Designing a minibinder for a type-4 uracil-DNA glycosylase

The target is a type-4 uracil-DNA glycosylase from the TACK group of archaea, a kind of enzyme that removes uracil from DNA. The site spans helices and loops, and presents many arginines alongside acidic and hydrophobic side chains.

Target sequence: MLASSPDDELERLHTEIAECTRCPLHRGRRRSVPGEGNFKAELMFIGEGPGREEDAQGRPFVGRAGRLLDELLDEIDVERRNVFITNIVKCRPSEGGRDRRPTDEEVRSCTIYLDRQIELINPRIICTLGDTATRYIFMKNNLKIAPLSVIHGKAFSVDARIIFPCYHPAAALYNPQLRGIFSEDFKRLKDILNKPPGRIGKTLDEFLR

Starting binder, 68 residues: MYKIDFFSKELPNDPLGEMEFSSEEEAEKYLKENDYEFVKKFIDFEGTKVKQYRNKKTGDFAFAFKEK

All structures and outcomes here are computed rather than measured, so real binding may differ. Each mutant is made from the running best and compared with it, and only edits predicted to improve binding are carried forward.

1. Does the L16F mutant retain less affinity than the starting binder? No, it is predicted to retain about the same. On the binder's second strand, leucine only grazes the target's R98 and D99, and phenylalanine only grazes D99 and R100, so the ring seems to find little to rest on. The binder's D14 gains a hydrogen bond to the backbone of target D131, without evident benefit.

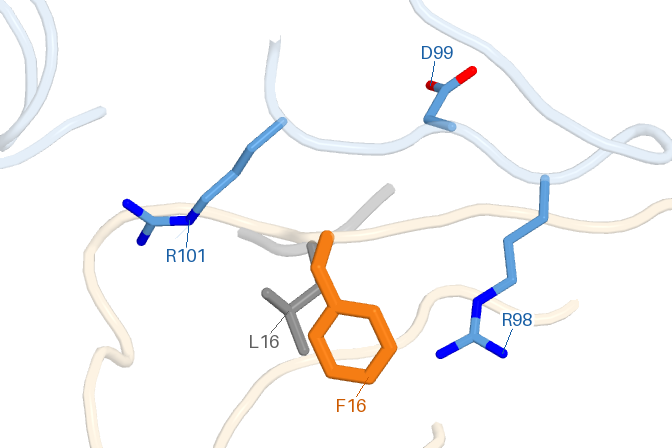
L16F, with the old side chain in gray, the new one in orange and target R98, D99 and R101 in blue. The close-ups each come from a single predicted structure, whose polar contacts are dashed; the text goes by what most predictions agree on, which may be fewer bonds.

2. How would you characterise the outcome of F7Y? Predicted binding is unchanged. Either ring on this first-strand position lies against the target's A170 and Y174, and tyrosine adds a hydrogen bond to the A170 backbone. That bond may merely repay the cost of taking the hydroxyl out of water.

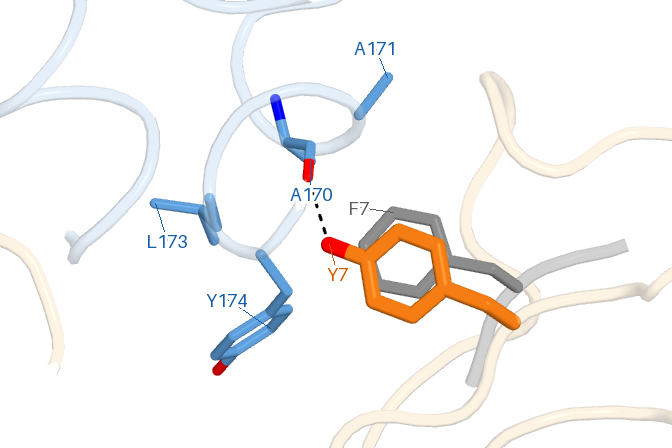
F7Y beside target A170, A171, L173 and Y174.

3. Say we put M19E into the binder: gain, loss, or no real change? No real change is expected. Methionine on the second strand rests against target R98, whereas glutamate hardly reaches it and forms no salt bridge. The binder's P15 also loses its packing on target A170, yet both losses appear tolerable.

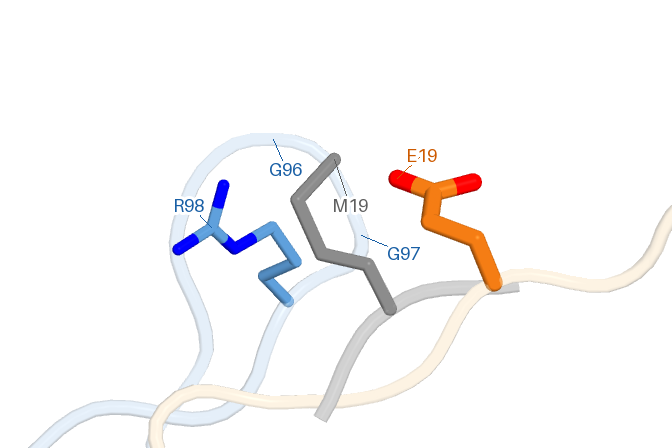
M19E near target G96, G97 and R98.

4. What, in short, does Y30E do to binding? The prediction leaves it unaltered. On the binder's helix, a tyrosine that skims target R98 gives way to a glutamate that forms a salt bridge with it. Meanwhile the binder's E67 loses its bridge to target R52, so the two changes may cancel.

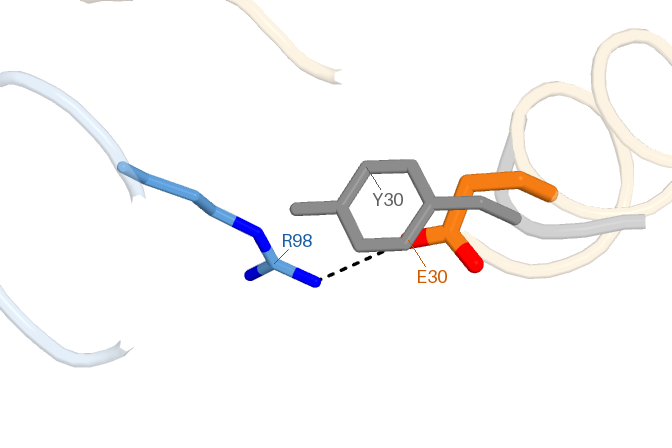
Y30E with target R98.

5. Does the K3Y mutant retain less affinity than the running best? No, it is predicted to hold more. Lysine on the first strand puts a positive charge near target R52, while tyrosine packs against that arginine. Trading repulsion for aromatic contact probably outweighs the salt bridge lost between the binder's E20 and the same arginine. K3Y is carried forward.

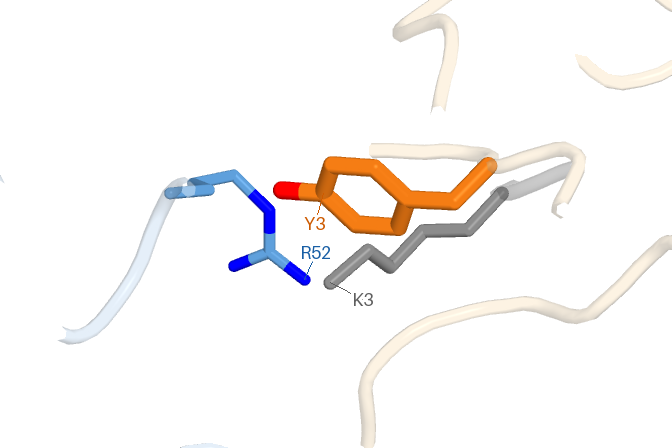
K3Y next to target R52.

6. How would you describe the outcome of G17M? Modelled binding is impaired. The second-strand glycine scarcely meets target D99, and methionine packs against it, but the binder's D14 now sits near the like charge of target E48. That repulsion, or the loss of glycine's backbone freedom, may cost more than the packing returns.

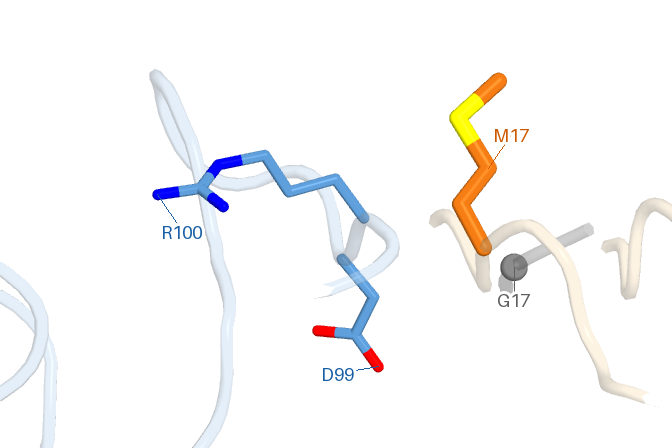
G17M beside target D99 and R100.

7. Suppose we introduce E18D: does binding gain, lose or stay level? A loss is predicted. Glutamate on the second strand forms a salt bridge with target R52 and a backbone-to-backbone hydrogen bond with target D99. Aspartate bridges to both R52 and R92 of the target, but gives up the backbone bond while staying near D99's negative charge. The binder's F45 also slips off target R67. The extra bridge apparently cannot make up for these losses.

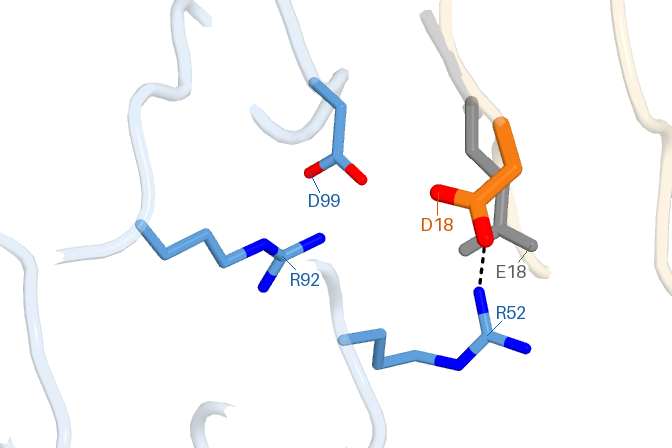
E18D among target R52, R92 and D99.

8. How would you sum up E46D/E67N? Computed binding is reduced. In a binder loop, E46 both packs against target R67 and pairs with its charge; the shorter aspartate bridges to target R64 and R67 but loses the packing. Binder position 67, on the fifth strand, only brushes target R52 before and after. Lost packing or lost negative charge could be responsible, and the pair cannot separate them.

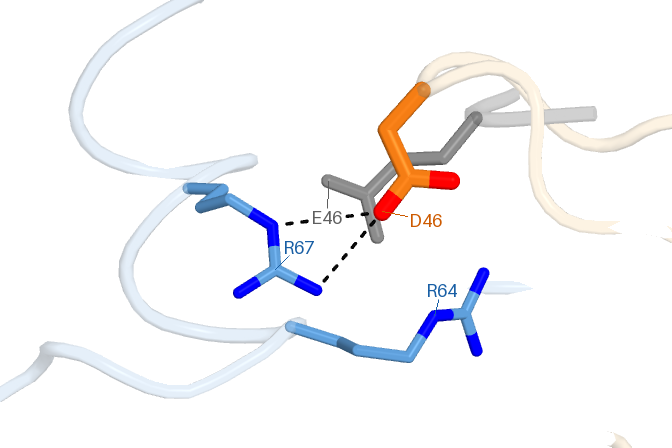
E46D with target R64 and R67.

9. Is the P12G mutant left with less affinity than the running best? No, it is expected to have more. This loop proline leans on target Y167, whereas glycine makes only glancing contacts. Nearby, however, the binder's D14 now packs against target G130 and D131, despite approaching the negative charge of target E48. A more flexible loop plausibly lets D14 settle in. P12G joins K3Y in the running best.

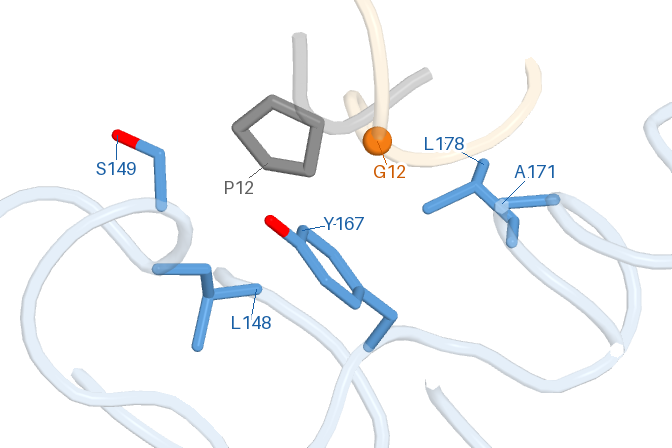
P12G near target L148, Y167, A171 and L178.

10. What outcome would you assign to G12P/M19L? Predicted binding is greatly impaired. The restored proline packs against target Y167 and L178, and leucine takes over methionine's contact with target R98. The binder's D14 gains packing on target R101 but nears the like charge of target D131, and the binder's D5 loses a salt bridge to target R64. The previous mutant suggests that proline contributes, though leucine may share the blame.

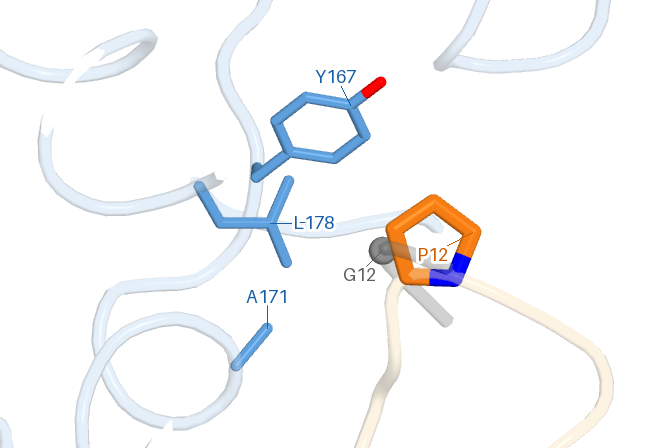
G12P beside target Y167, A171 and L178.

11. Say we build in P15Q: gain, loss, or no real change? The model gives a loss. This loop proline sits against target H168 and A170, while glutamine just skims A170. The binder's D14 also loses its packing on target G130 and D131 and its hydrogen bond to the D131 backbone. Here proline's rigidity probably holds its neighbour in place.

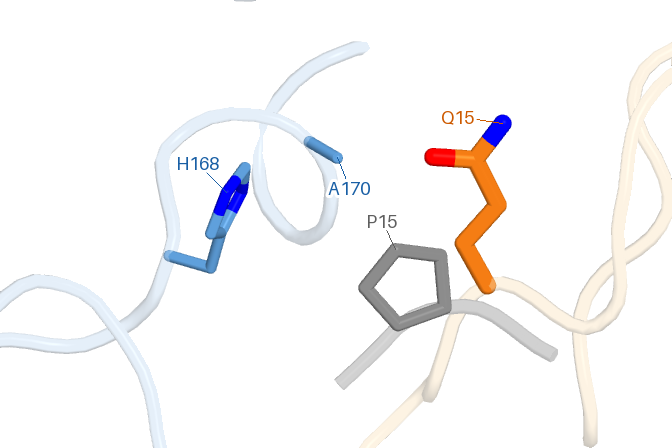
P15Q with target H168 and A170.

12. What is the consequence of Y3Q/D5F? Predicted binding is sharply reduced. On the first strand, glutamine all but loses tyrosine's contact with target R52. Phenylalanine packs against target L173 and Y174, but cannot keep aspartate's salt bridge to target R64 or its hydrogen bond to Y174. New contacts from the binder's F45 and E46 to target R64 do not rescue the mutant, and either edit could account for much of the drop.

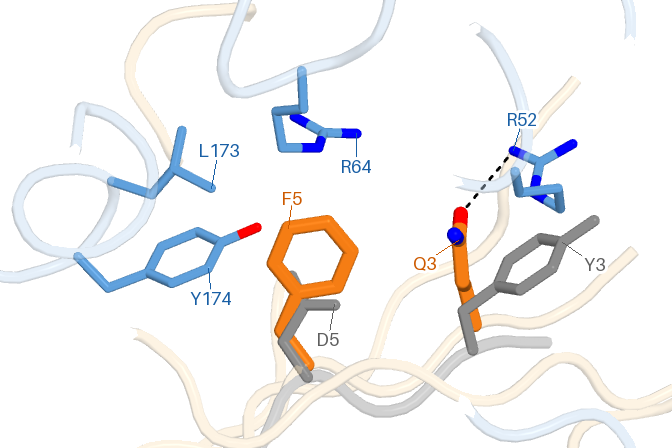
Y3Q/D5F among target R52, R64, L173 and Y174.

13. Does the E18Q/F42Q mutant retain less affinity than the running best? No, its computed affinity is higher. The binder's Q18 hydrogen-bonds to target R52, keeps the backbone bond to target D99, and packs against D99 without charge repulsion. On the third strand, Q42 replaces ring packing on target Y174 with a hydrogen bond to its backbone. The binder's loop shifts too: G12 forms a backbone bond with target H168, N13 takes over packing on target D131, and D14 packs against target E48. Neither edit can be credited alone, and both are carried forward.

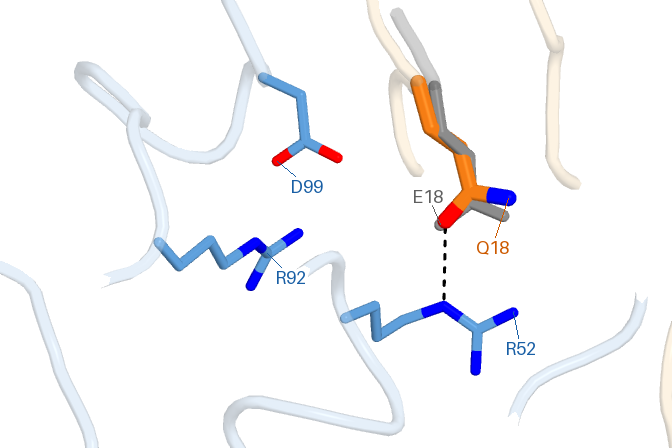
E18Q among target R52, R92 and D99.

14. How would you characterise binding after N13M? It is predicted to be impaired. The loop asparagine rests on target D131, whereas methionine merely brushes target A171. The binder's G12 loses its bond to target H168, and its D14 loses packing on target E48 and a hydrogen bond to D131. The small polar residue seems to support the fit of the whole loop.

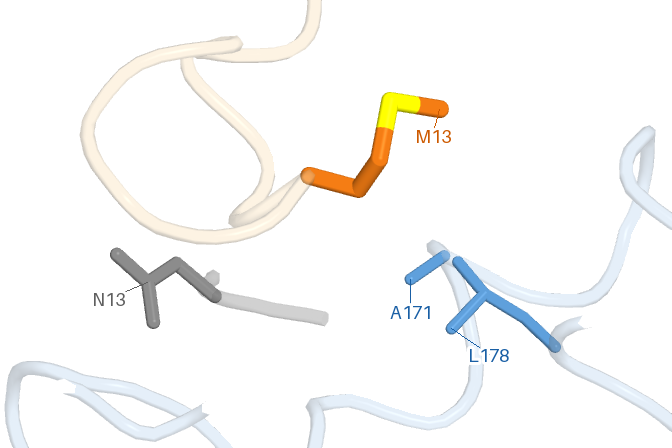
N13M near target A171 and L178, with the old binder laid onto the new pose.

15. Suppose we make F45Y: does binding rise, fall or hold? It holds about level in the prediction. Both rings at this loop position pack against target L68, E71 and L173. Tyrosine adds hydrogen bonds to target E71 and R179 but gives up packing on target R64 and R67, while the binder's E46 shifts its packing from R67 to R64. The exchange looks roughly even.

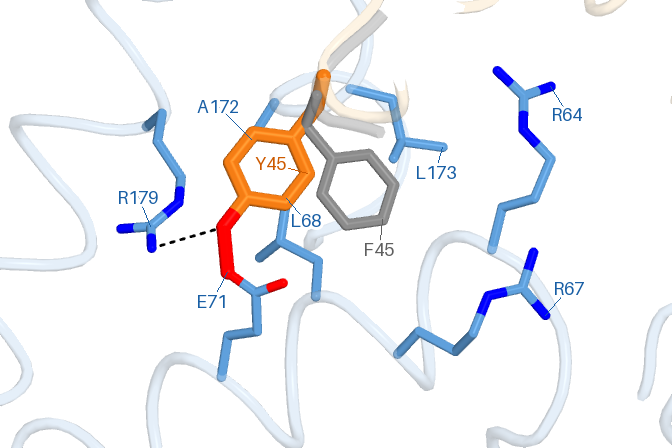
F45Y among target R64, R67, L68, E71, L173 and R179.

16. How would you summarise D14E/E46D? Modelled binding is greatly reduced. The binder's D14 forms a salt bridge with target R101, hydrogen-bonds to target D131 and T132, and packs against target E48 and G130. The longer glutamate engages only D131, and the binder's G12, N13 and Q42 lose contacts as well. At binder position 46, aspartate again trades packing on target R67 for a bridge to target R64. The disrupted loop is a likely cause, but neither edit is tested alone.

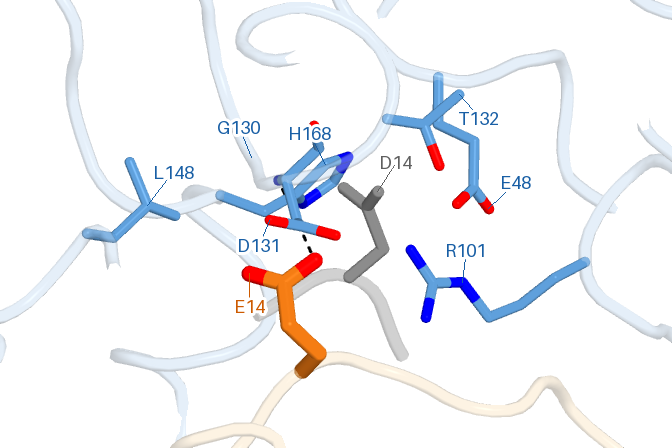
D14E among target E48, R101, G130, D131 and T132.

17. Does the L11P mutant keep less affinity than the running best? No, it is expected to keep about the same. The loop leucine lightly touches target Y167, N175 and L178, and proline packs against L178. That closer contact seems too modest to matter.

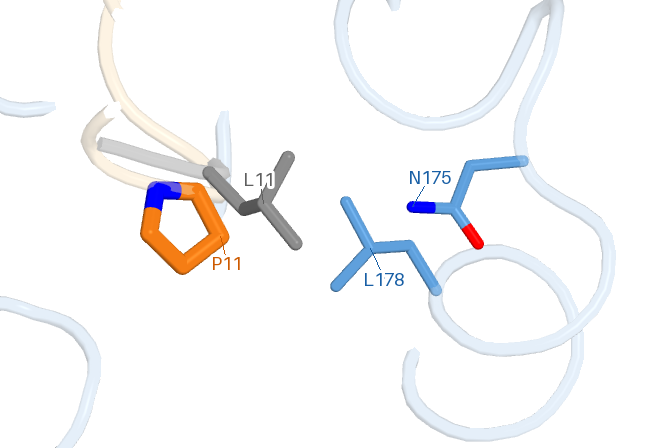
L11P beside target N175 and L178.

18. Say we introduce T48I/N55H: gain, loss, or no real change? No real change is predicted. Neither original fourth-strand residue has a lasting contact with the target. Isoleucine just reaches target R64 and histidine stays clear, so both positions are probably too peripheral to count.

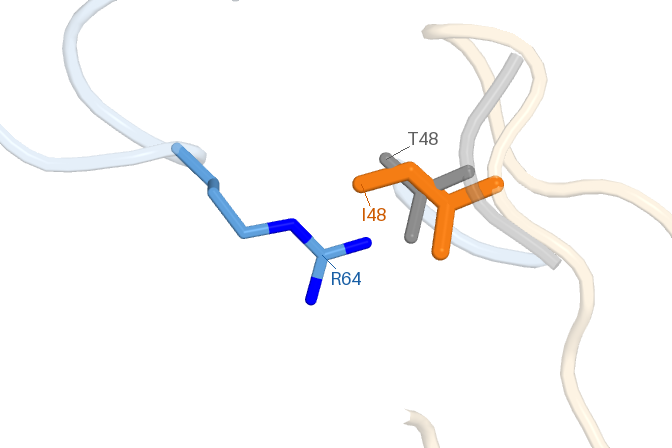
T48I near target R64.

The best design overall carries K3Y/P12G/E18Q/F42Q. It is predicted to bind far better than the starting binder, and its interface is modelled with confidence.

Final sequence: MYYIDFFSKELGNDPLGQMEFSSEEEAEKYLKENDYEFVKKQIDFEGTKVKQYRNKKTGDFAFAFKEK

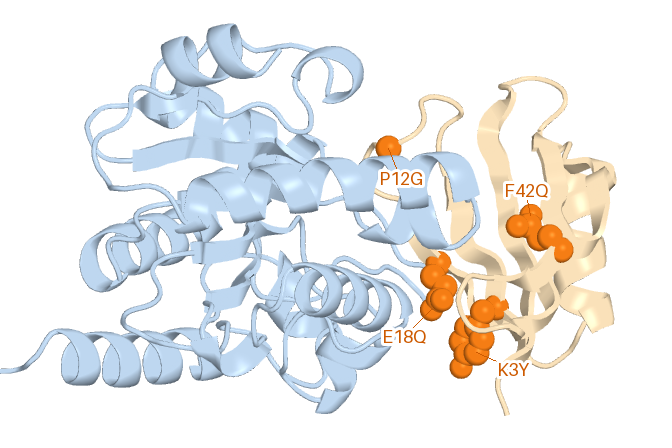
The whole final complex, with the target in pale blue, the binder in pale orange and the side chains that differ from the start as orange spheres.

So what does this target want from a binder? The predictions favor a closely fitted loop at binder positions 12 to 15: a flexible glycine by target H168, an asparagine on target D131, a short aspartate reaching target R101, D131 and T132, and a proline against target H168 and A170. Near target R52, they favor an aromatic residue over a positive one at binder position 3, and a residue at 18 that preserves the backbone bond to target D99. Glutamine serves there, at least when paired with glutamine at 42.

Around the target's L173 and Y174, the favored binder keeps aromatic rings at 7 and 45, where phenylalanine and tyrosine do about equally well. Its acidic D5, D44 and E46 meet target R64 and R67.

In the binder, the predictions argue against proline at 12, methionine at 13 or 17, glutamine at 15 and aspartate at 18. Less certainly, since these edits come only in pairs, they discourage lengthening D14, shortening E46 or making position 5 hydrophobic. Even on this arginine-rich surface, an extra salt bridge is no guarantee of better predicted binding, especially when it costs packing or a backbone hydrogen bond.